Engineer: Which surface of the target does this nanobody cover?

Analyst: It lies across a patch of strands and adjoining loops on a phage gp6-like head-tail connector protein from Sphingomonadaceae. Every structure and binding outcome here comes from prediction, and none from measurement.

Engineer: The target sequence is: MSFGKLKTALKGIINRKDLTDELAGDFINRAVTEMERILRVGSMEALLQATFDGTSNTITIPSAYMELIDMFTAEGTLEQVDKDRFFRECPEGRPRVFIKTGASWLLKPTPAAGVTVYVHHYAETPPLQVDTDESVWTRSGFNAALYAAAALAADYFQMEDQYVQRFQSKSDGYVVAIQNQDLGEKMSGPTRIGRPEYRGDY

The starting nanobody, numbered sequentially along its chain, is: QVQLVEYGGGSVQAGGYLRLSCVASGSISKIVRIGWYRQAPGKERELVASINSDGSTYYADSVKGRFTISRDNAKNTVYLQMNSLKPEDTAVYYCAAEEFSGGLTTYWGQGTQVTVSS

Predicted complex (target, then binder):
């Protein structure tokens, strides 16, 4: 499935000549953005890698960033702390703690030269732009995105409230199905207690 | 599993050049970083250069401007171009790959000898 097929399906549902290809694409991308505000599923996971020169202790937060899962190095995980704890942390050894301030994470101790810090997080997926583009929203999320976009289009064209609510209810059902599938995949593996297994010594 | 094989080691005179290759095979879809390390006799293994899956690179101060790391994804190969070689660059060079799949795992190649004569 592709962005082009998602747009074609949306046009078929709304059945209006003034629902242009560009407008259909806009509704789909807005719908995806709205759904990604509330979803935290495997397809939204990203891994940022920052290799340090020994003098910097900051990582710029990516513009698509939504929510942190874990921060770690090959030697172990870092703990998010408050400002008081951060300032009192011992300045020697591997990076052990971080804080989020403004558009950055600050780490302490400062990572040694050559150390890579990994930031495992949820991020917005890239916007769909050309008809051949594919994402989770053109594959397993096709119907969730389709009906969320249909609700937006129906409201835009001032269709009867029953259609807007019906489309939104359909999308909500598919969103729940996506969430349940994601939970099932996470629970079918080994049970974990505490922090994720991002350390090499597990 | 990931297997790494280094190629391109050898002997050169000071001021010369070599290009090392690291060919990765096996389950390589989840490799997030590949690095070149070196170990001279009696010294600890040190990171020389690395390349992350997003294309970003790191170089140790001792090799900046002389060494270049690059990747050919079609061939699953990482290269280390070593220019202006010095006797101090003499070491066994190792390729290492980090895989992120539910945890972080490091794989090592067997190493290739680089000898730089004065």
């Amino acid at each position: 499935m592709s962005f082009g097929k998602l747009k074609t399906a949306l046009k078929g549902i709304i059945n209006r000549k003034d629902l242009t290809d560009e407008l259909a694409g806009d509704f789909i991308n807005r719908a995806v953005t709205e759904m990604e505000r509330i979803l935290r599923v495997g397809s939204m996971e990203a891994l940022l890698q920052a290799t340090f020169d020994g003098t910097s202790n900051t990582i710029t937060i990516p513009s698509a960033y939504m929510e942190l899962i874990d921060m770690f190095t090959a030697e172990g995980t870092l703990e998010q702390v408050d400002k008081d704890r951060f300032f009192r942390e011992c300045p020697e050894g591997r990076p052990r703690v971080f804080i989020k301030t403004g558009a950055s994470w600050l780490l302490k101790p400062t990572p040694a030269a050559g150390v890579t810090v990994y930031v495992h997080h949820y991020a917005e997926t890239p916007p769909l732009q050309v008809d051949t583009d594919e994402s989770v929203w053109t594959r397993s999320g096709f119907n969730a995105a389709l009906y969320a976009a249909a609700a937006l289009a129906a409201d835009y064209f001032q269709m009867e409230d029953q259609y807007v609510q019906r489309f939104q209810s359909k999308s909500d059902g598919y969103v729940v199905a996506i969430q349940n599938q994601d939970l099932g995949e996470k629970m079918s593996g080994p049970t974990r207690i505490g922090r994720p297994e991002y350390r090499g010594d597990y | 599993q990931v297997q790494l094989v280094e190629y391109g080691g050898g002997s050169v005179q000071a001021g010369g050049y070599l290009r090392l290759s690291c060919v990765a095979s096996g389950s390589i879809s989840k490799i997030v970083r590949i690095g070149w390390y070196r170990q001279a006799p009696g010294k600890e293994r040190e990171l020389v250069a690395s390349i992350n899956s997003d294309g970003s690179t790191y170089y140790a101060d001792s090799v900046k401007g002389r060494f270049t790391i690059s990747r050919d994804n079609a061939k699953n190969t990482v290269y280390l171009q070593m220019n202006s070689l010095k006797p101090e660059d003499t070491a066994v060079y190792y390729c290492a790959a980090e895989e992120f799949s539910g945890g972080l795992t490091t794989y090592w190649g067997q190493g290739t000898q680089v000898t730089v004569s004065s």

What does F100Y do in the binder's CDR3?

Analyst: It is predicted to bind worse than the starting design. Phe100 rests against the target's Leu47, Phe72 and His120, and with tyrosine the binder has no reliable placement. The added hydroxyl may be hard to accommodate in that largely nonpolar spot.

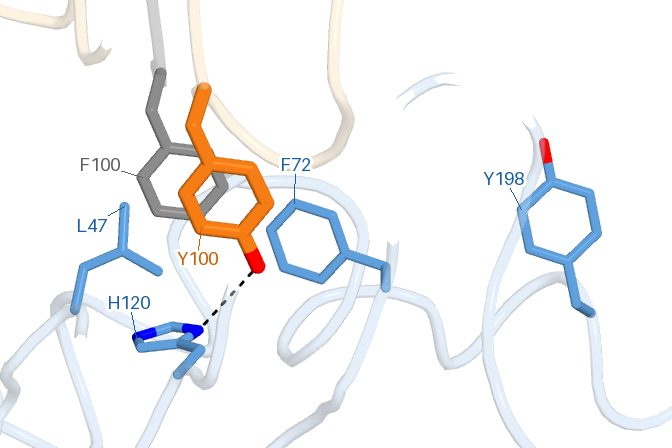
F100Y beside target Leu47, Phe72 and His120, with the old side chain gray, the new one orange and the target's residues blue. In every panel, a dashed line is a polar contact in that particular model; a bond that most other predictions lack is treated as absent in the text.

Engineer: How about V32P, in CDR1?

Analyst: That scores far below the start. Val32 touches target Leu47 and Tyr118, and its backbone hydrogen-bonds to target Gln49. The proline design has no dependable pose, perhaps because the ring changes both the side chain's shape and the backbone's freedom.

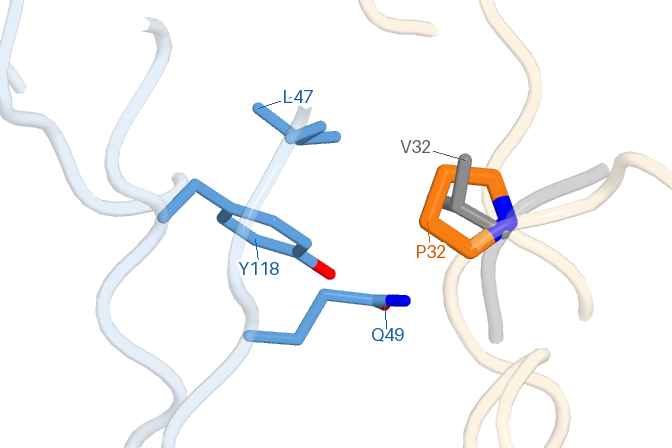
V32P laid onto the earlier pose, with target Leu47, Gln49 and Tyr118.

Engineer: And Y58L, in CDR2?

Analyst: The design is predicted to bind much more weakly. Tyr58 lies against target Thr51 and Gly114, whereas leucine leaves the docking uncertain. Glycine exposes its backbone, which a flat ring probably covers better than a branched chain.

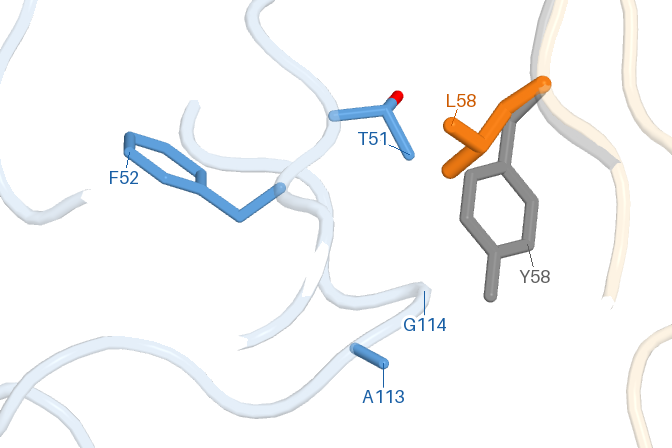
Y58L laid onto the earlier pose, with target Thr51, Phe52, Ala113 and Gly114.

Engineer: What happens with R33G, in CDR1?

Analyst: It scores far below the start. Arg33 both leans on target Thr116 and hydrogen-bonds to it. Glycine has no side chain for either job, which may be why no clear binding mode emerges.

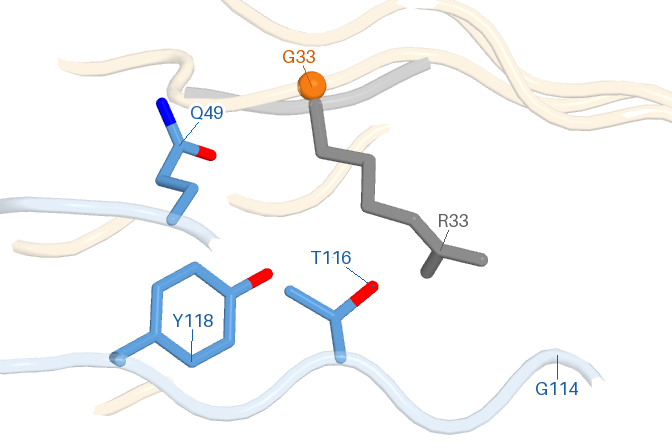
R33G laid onto the earlier pose, with target Gln49, Gly114, Thr116 and Tyr118.

Engineer: Where does V32I land?

Analyst: It is predicted to bind far worse. Isoleucine adds just one carbon, yet the complex becomes uncertain. I infer that valine fits closely against target Leu47 and Tyr118, with little tolerance for another shape.

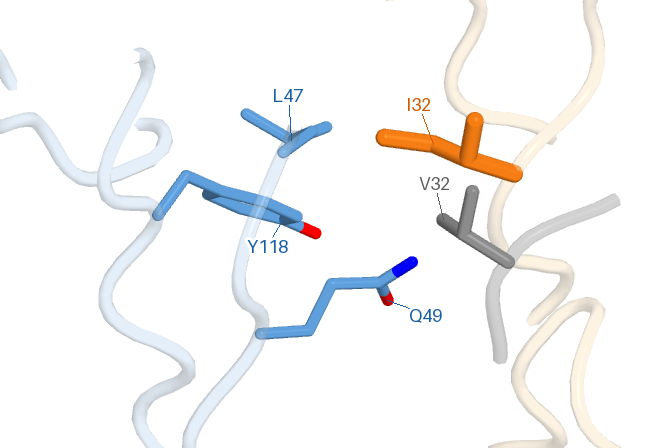
V32I with target Leu47, Gln49 and Tyr118.

Engineer: What about Y58P?

Analyst: This design scores well below the start, by a large margin. Proline removes the aromatic face that meets target Thr51 and Gly114, and it constrains the backbone. Either could account for the lack of a credible pose.

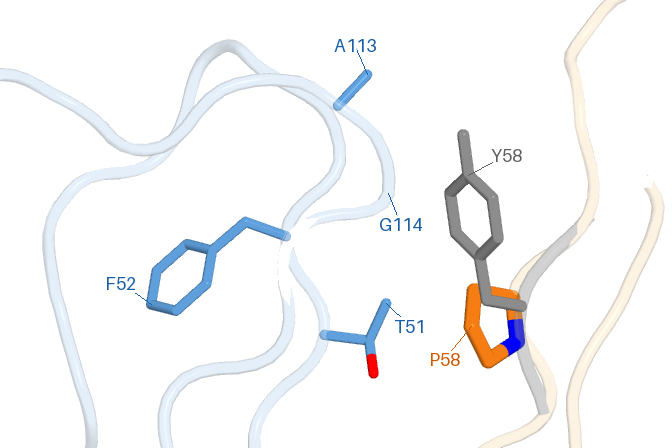
Y58P laid onto the earlier pose, with target Thr51, Phe52, Ala113 and Gly114.

Engineer: And Y58F?

Analyst: It is predicted to bind more tightly and becomes the working design. Phe58 keeps the contacts with target Thr51 and Gly114 and also reaches Ala113. Taken with leucine and proline, this suggests that the aromatic ring matters, while the hydroxyl is dispensable beside these small residues.

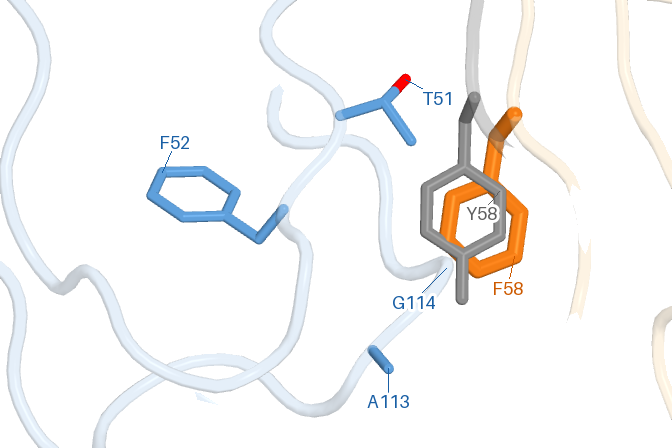
Y58F with target Thr51, Phe52, Ala113 and Gly114.

Engineer: With Phe58 in place, what does R33V do?

Analyst: It scores far below the working design, and its placement is unresolved. Valine is short and nonpolar, so it cannot reproduce arginine's hydrogen bond to target Thr116. As with glycine, reach and a polar tip seem to be what is missing.

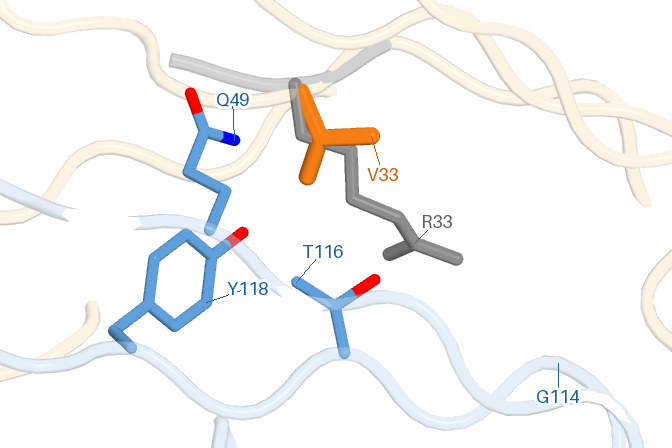
R33V laid onto the earlier pose, with target Gln49, Gly114, Thr116 and Tyr118.

Engineer: How does E98Q fare, in CDR3?

Analyst: It is predicted to bind much more weakly. Glu98 hydrogen-bonds to target Tyr118, and the glutamine design finds no trustworthy pose. The two are similar in size, so the charged carboxylate, a stronger acceptor for a tyrosine hydroxyl, is probably important.

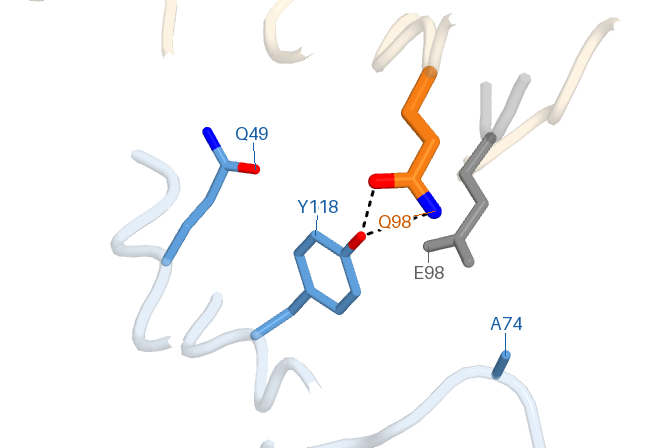
E98Q with target Gln49, Ala74 and Tyr118.

Engineer: And L104M, in the same loop?

Analyst: That falls far below the working design in score. There, Leu104 nestles against target Phe72, Ala74 and Tyr118, but with methionine the arrangement is in doubt. Both are hydrophobic, so leucine's compact, branched shape may be what suits the site.

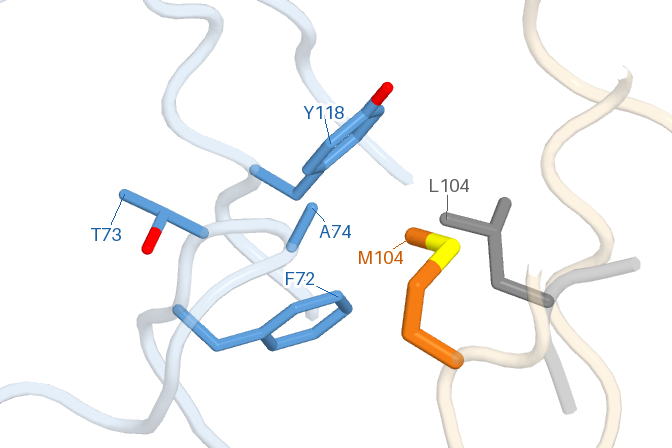
L104M with target Phe72, Thr73, Ala74 and Tyr118.

Engineer: What comes of E98Y?

Analyst: The design is predicted to bind far worse, with no convincing pose. Tyrosine puts a bulky neutral ring in place of the carboxylate that bonds to target Tyr118. Like glutamine, it can form hydrogen bonds, which again points to a need for the charge.

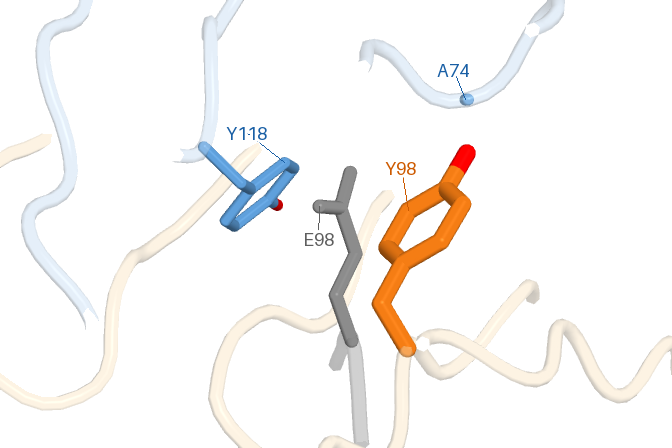
E98Y with target Ala74 and Tyr118.

Engineer: What does F100Y do alongside Phe58?

Analyst: It scores far below the working design. Phenylalanine's fit against target Leu47, Phe72 and His120 again gives way to an uncertain complex. The hydroxyl appears unwelcome in both backgrounds.

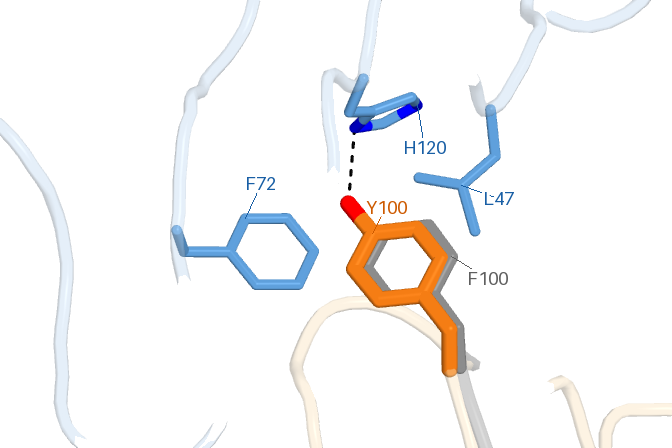
F100Y with target Leu47, Phe72 and His120.

Engineer: And V32Q?

Analyst: It is predicted to bind much more weakly, and no pose is well supported. Glutamine brings a longer, polar chain to where valine meets target Leu47 and Tyr118. All three replacements here fit the idea of a snug site for a small nonpolar residue.

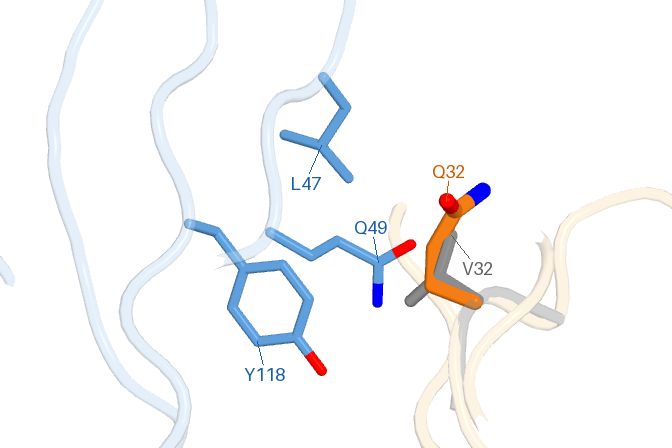
V32Q laid onto the earlier pose, with target Leu47, Gln49 and Tyr118.

Engineer: How does S53I turn out, in CDR2?

Analyst: It scores above the working design and is carried forward with Phe58. Ser53 hydrogen-bonds to target Gln49, while Ile53 only grazes that residue. The serine's bond is evidently not essential, but these contacts do not explain the gain.

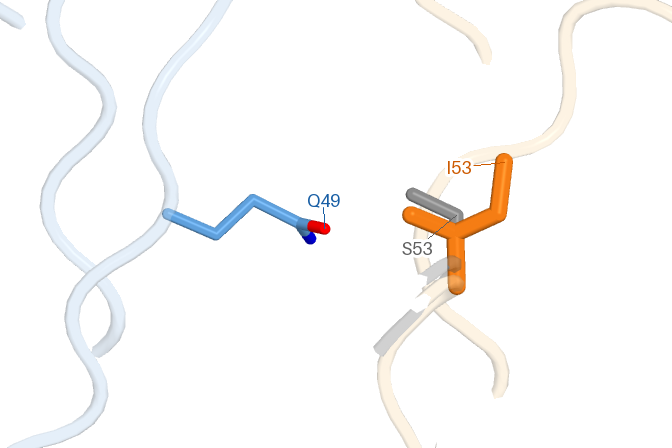
S53I with target Gln49.

Engineer: What about N52H, next door?

Analyst: That design is predicted to bind far worse. In the working design, Asn52 sits against target Gln49 and hydrogen-bonds to Thr51. Histidine yields no settled pose, possibly because its larger ring cannot match the small amide's geometry.

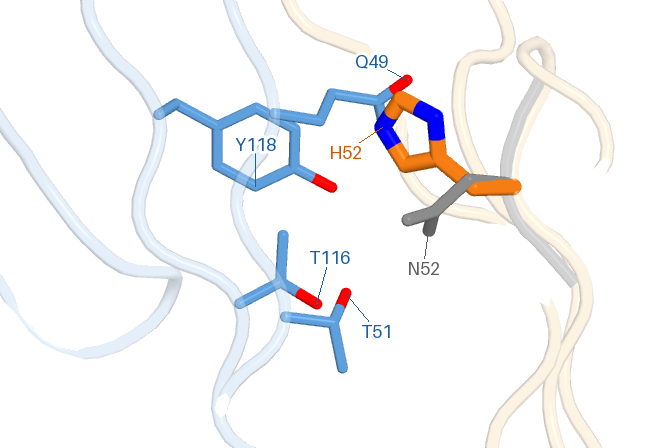
N52H laid onto the earlier pose, with target Gln49, Thr51, Thr116 and Tyr118.

Engineer: And L104W?

Analyst: It scores far below the working design, without a reliable docking. Tryptophan is probably too bulky for the space leucine fills by target Phe72, Ala74 and Tyr118. Together with methionine, it suggests that hydrophobicity alone is not enough.

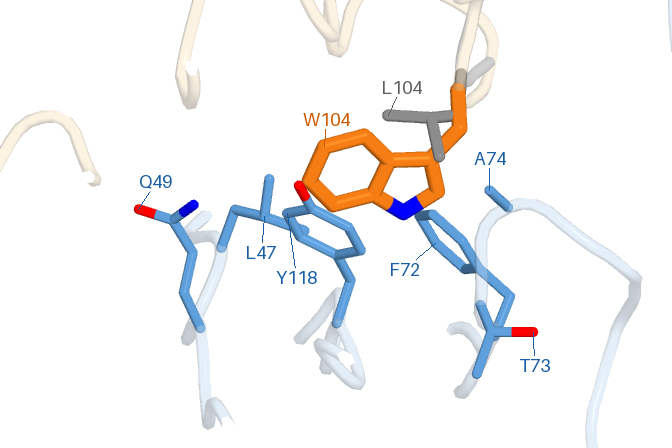
L104W laid onto the earlier pose, with target Leu47, Gln49, Phe72, Thr73, Ala74 and Tyr118.

Engineer: What does N52R do?

Analyst: It is predicted to bind much more weakly. The binder adopts a different pose, in which Arg52 forms a salt bridge with target Asp70 and lies against Phe72, instead of meeting Gln49 and Thr51. The original site may not accommodate a larger residue, and a new salt bridge does not by itself make a better interface.

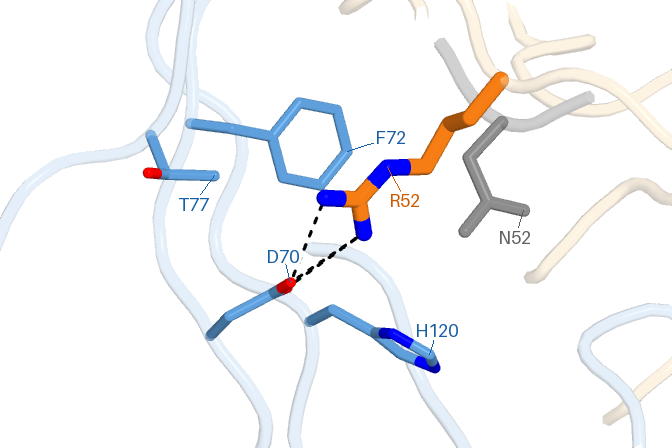
N52R with the old binder laid onto the new pose, beside target Asp70, Phe72, Thr77 and His120.

Engineer: How about R33K?

Analyst: It is predicted to bind better and becomes the working design. Lys33 keeps the packing and hydrogen bond with target Thr116, and it adds a hydrogen bond to the backbone of Gly114 as the pose shifts. Unlike glycine or valine, lysine retains a long chain and a positive tip, and its smaller end group may approach that backbone more easily than arginine's.

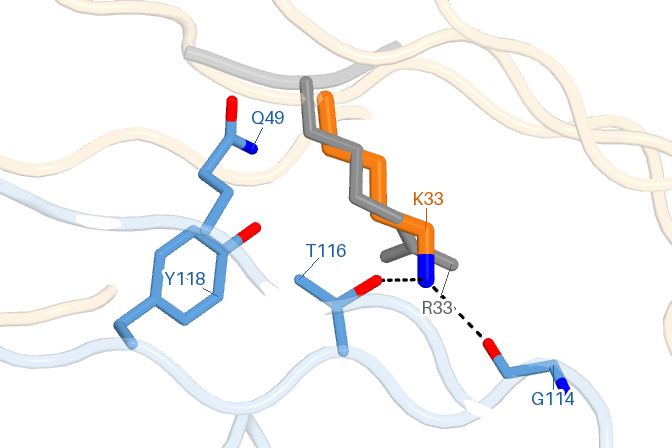
R33K with target Gln49, Gly114, Thr116 and Tyr118.

Engineer: Which design is best overall?

Analyst: The one with R33K+S53I+Y58F, which scores far above the start and has a confidently modelled interface. Its sequence is: QVQLVEYGGGSVQAGGYLRLSCVASGSISKIVKIGWYRQAPGKERELVASINIDGSTFYADSVKGRFTISRDNAKNTVYLQMNSLKPEDTAVYYCAAEEFSGGLTTYWGQGTQVTVSS

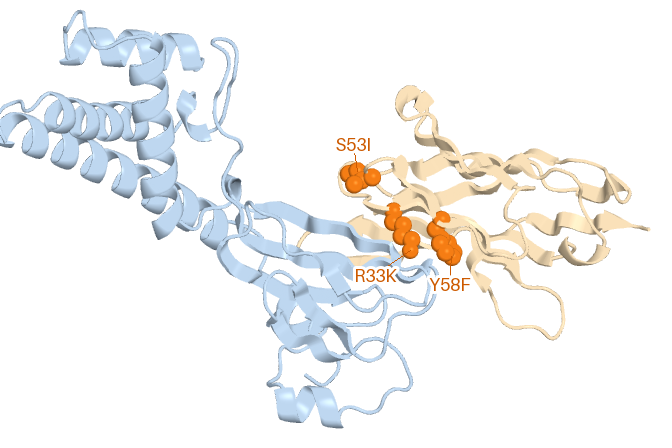
The whole final complex, with the target pale blue, the binder pale orange and the side chains that differ from the start as orange spheres.

Engineer: So what does this target want from a binder?

Analyst: The predictions favor closely fitted nonpolar side chains: Val32 against target Tyr118, Phe100 against Leu47, Phe72 and His120, and Leu104 against Phe72, Ala74 and Tyr118. Phe58 supplies a plain aromatic ring over target Thr51, Ala113 and Gly114. The binder's own framework Leu47 also touches that glycine, though no replacement tests it.

Among polar contacts, they favor Lys33 reaching target Thr116 and the Gly114 backbone, a small amide at binder position 52 for Thr51, and a carboxylate at binder position 98 for Tyr118. Isoleucine is preferred to serine at binder position 53, for unclear reasons. In the final model, its backbone and that of Val32 both hydrogen-bond to target Gln49.

On the binder, the predictions argue against short side chains at 33, larger ones at 52, losing the ring at 58, losing the charge at 98 and adding a hydroxyl at 100. At 32 and 104, even conservative replacements are predicted to weaken binding greatly.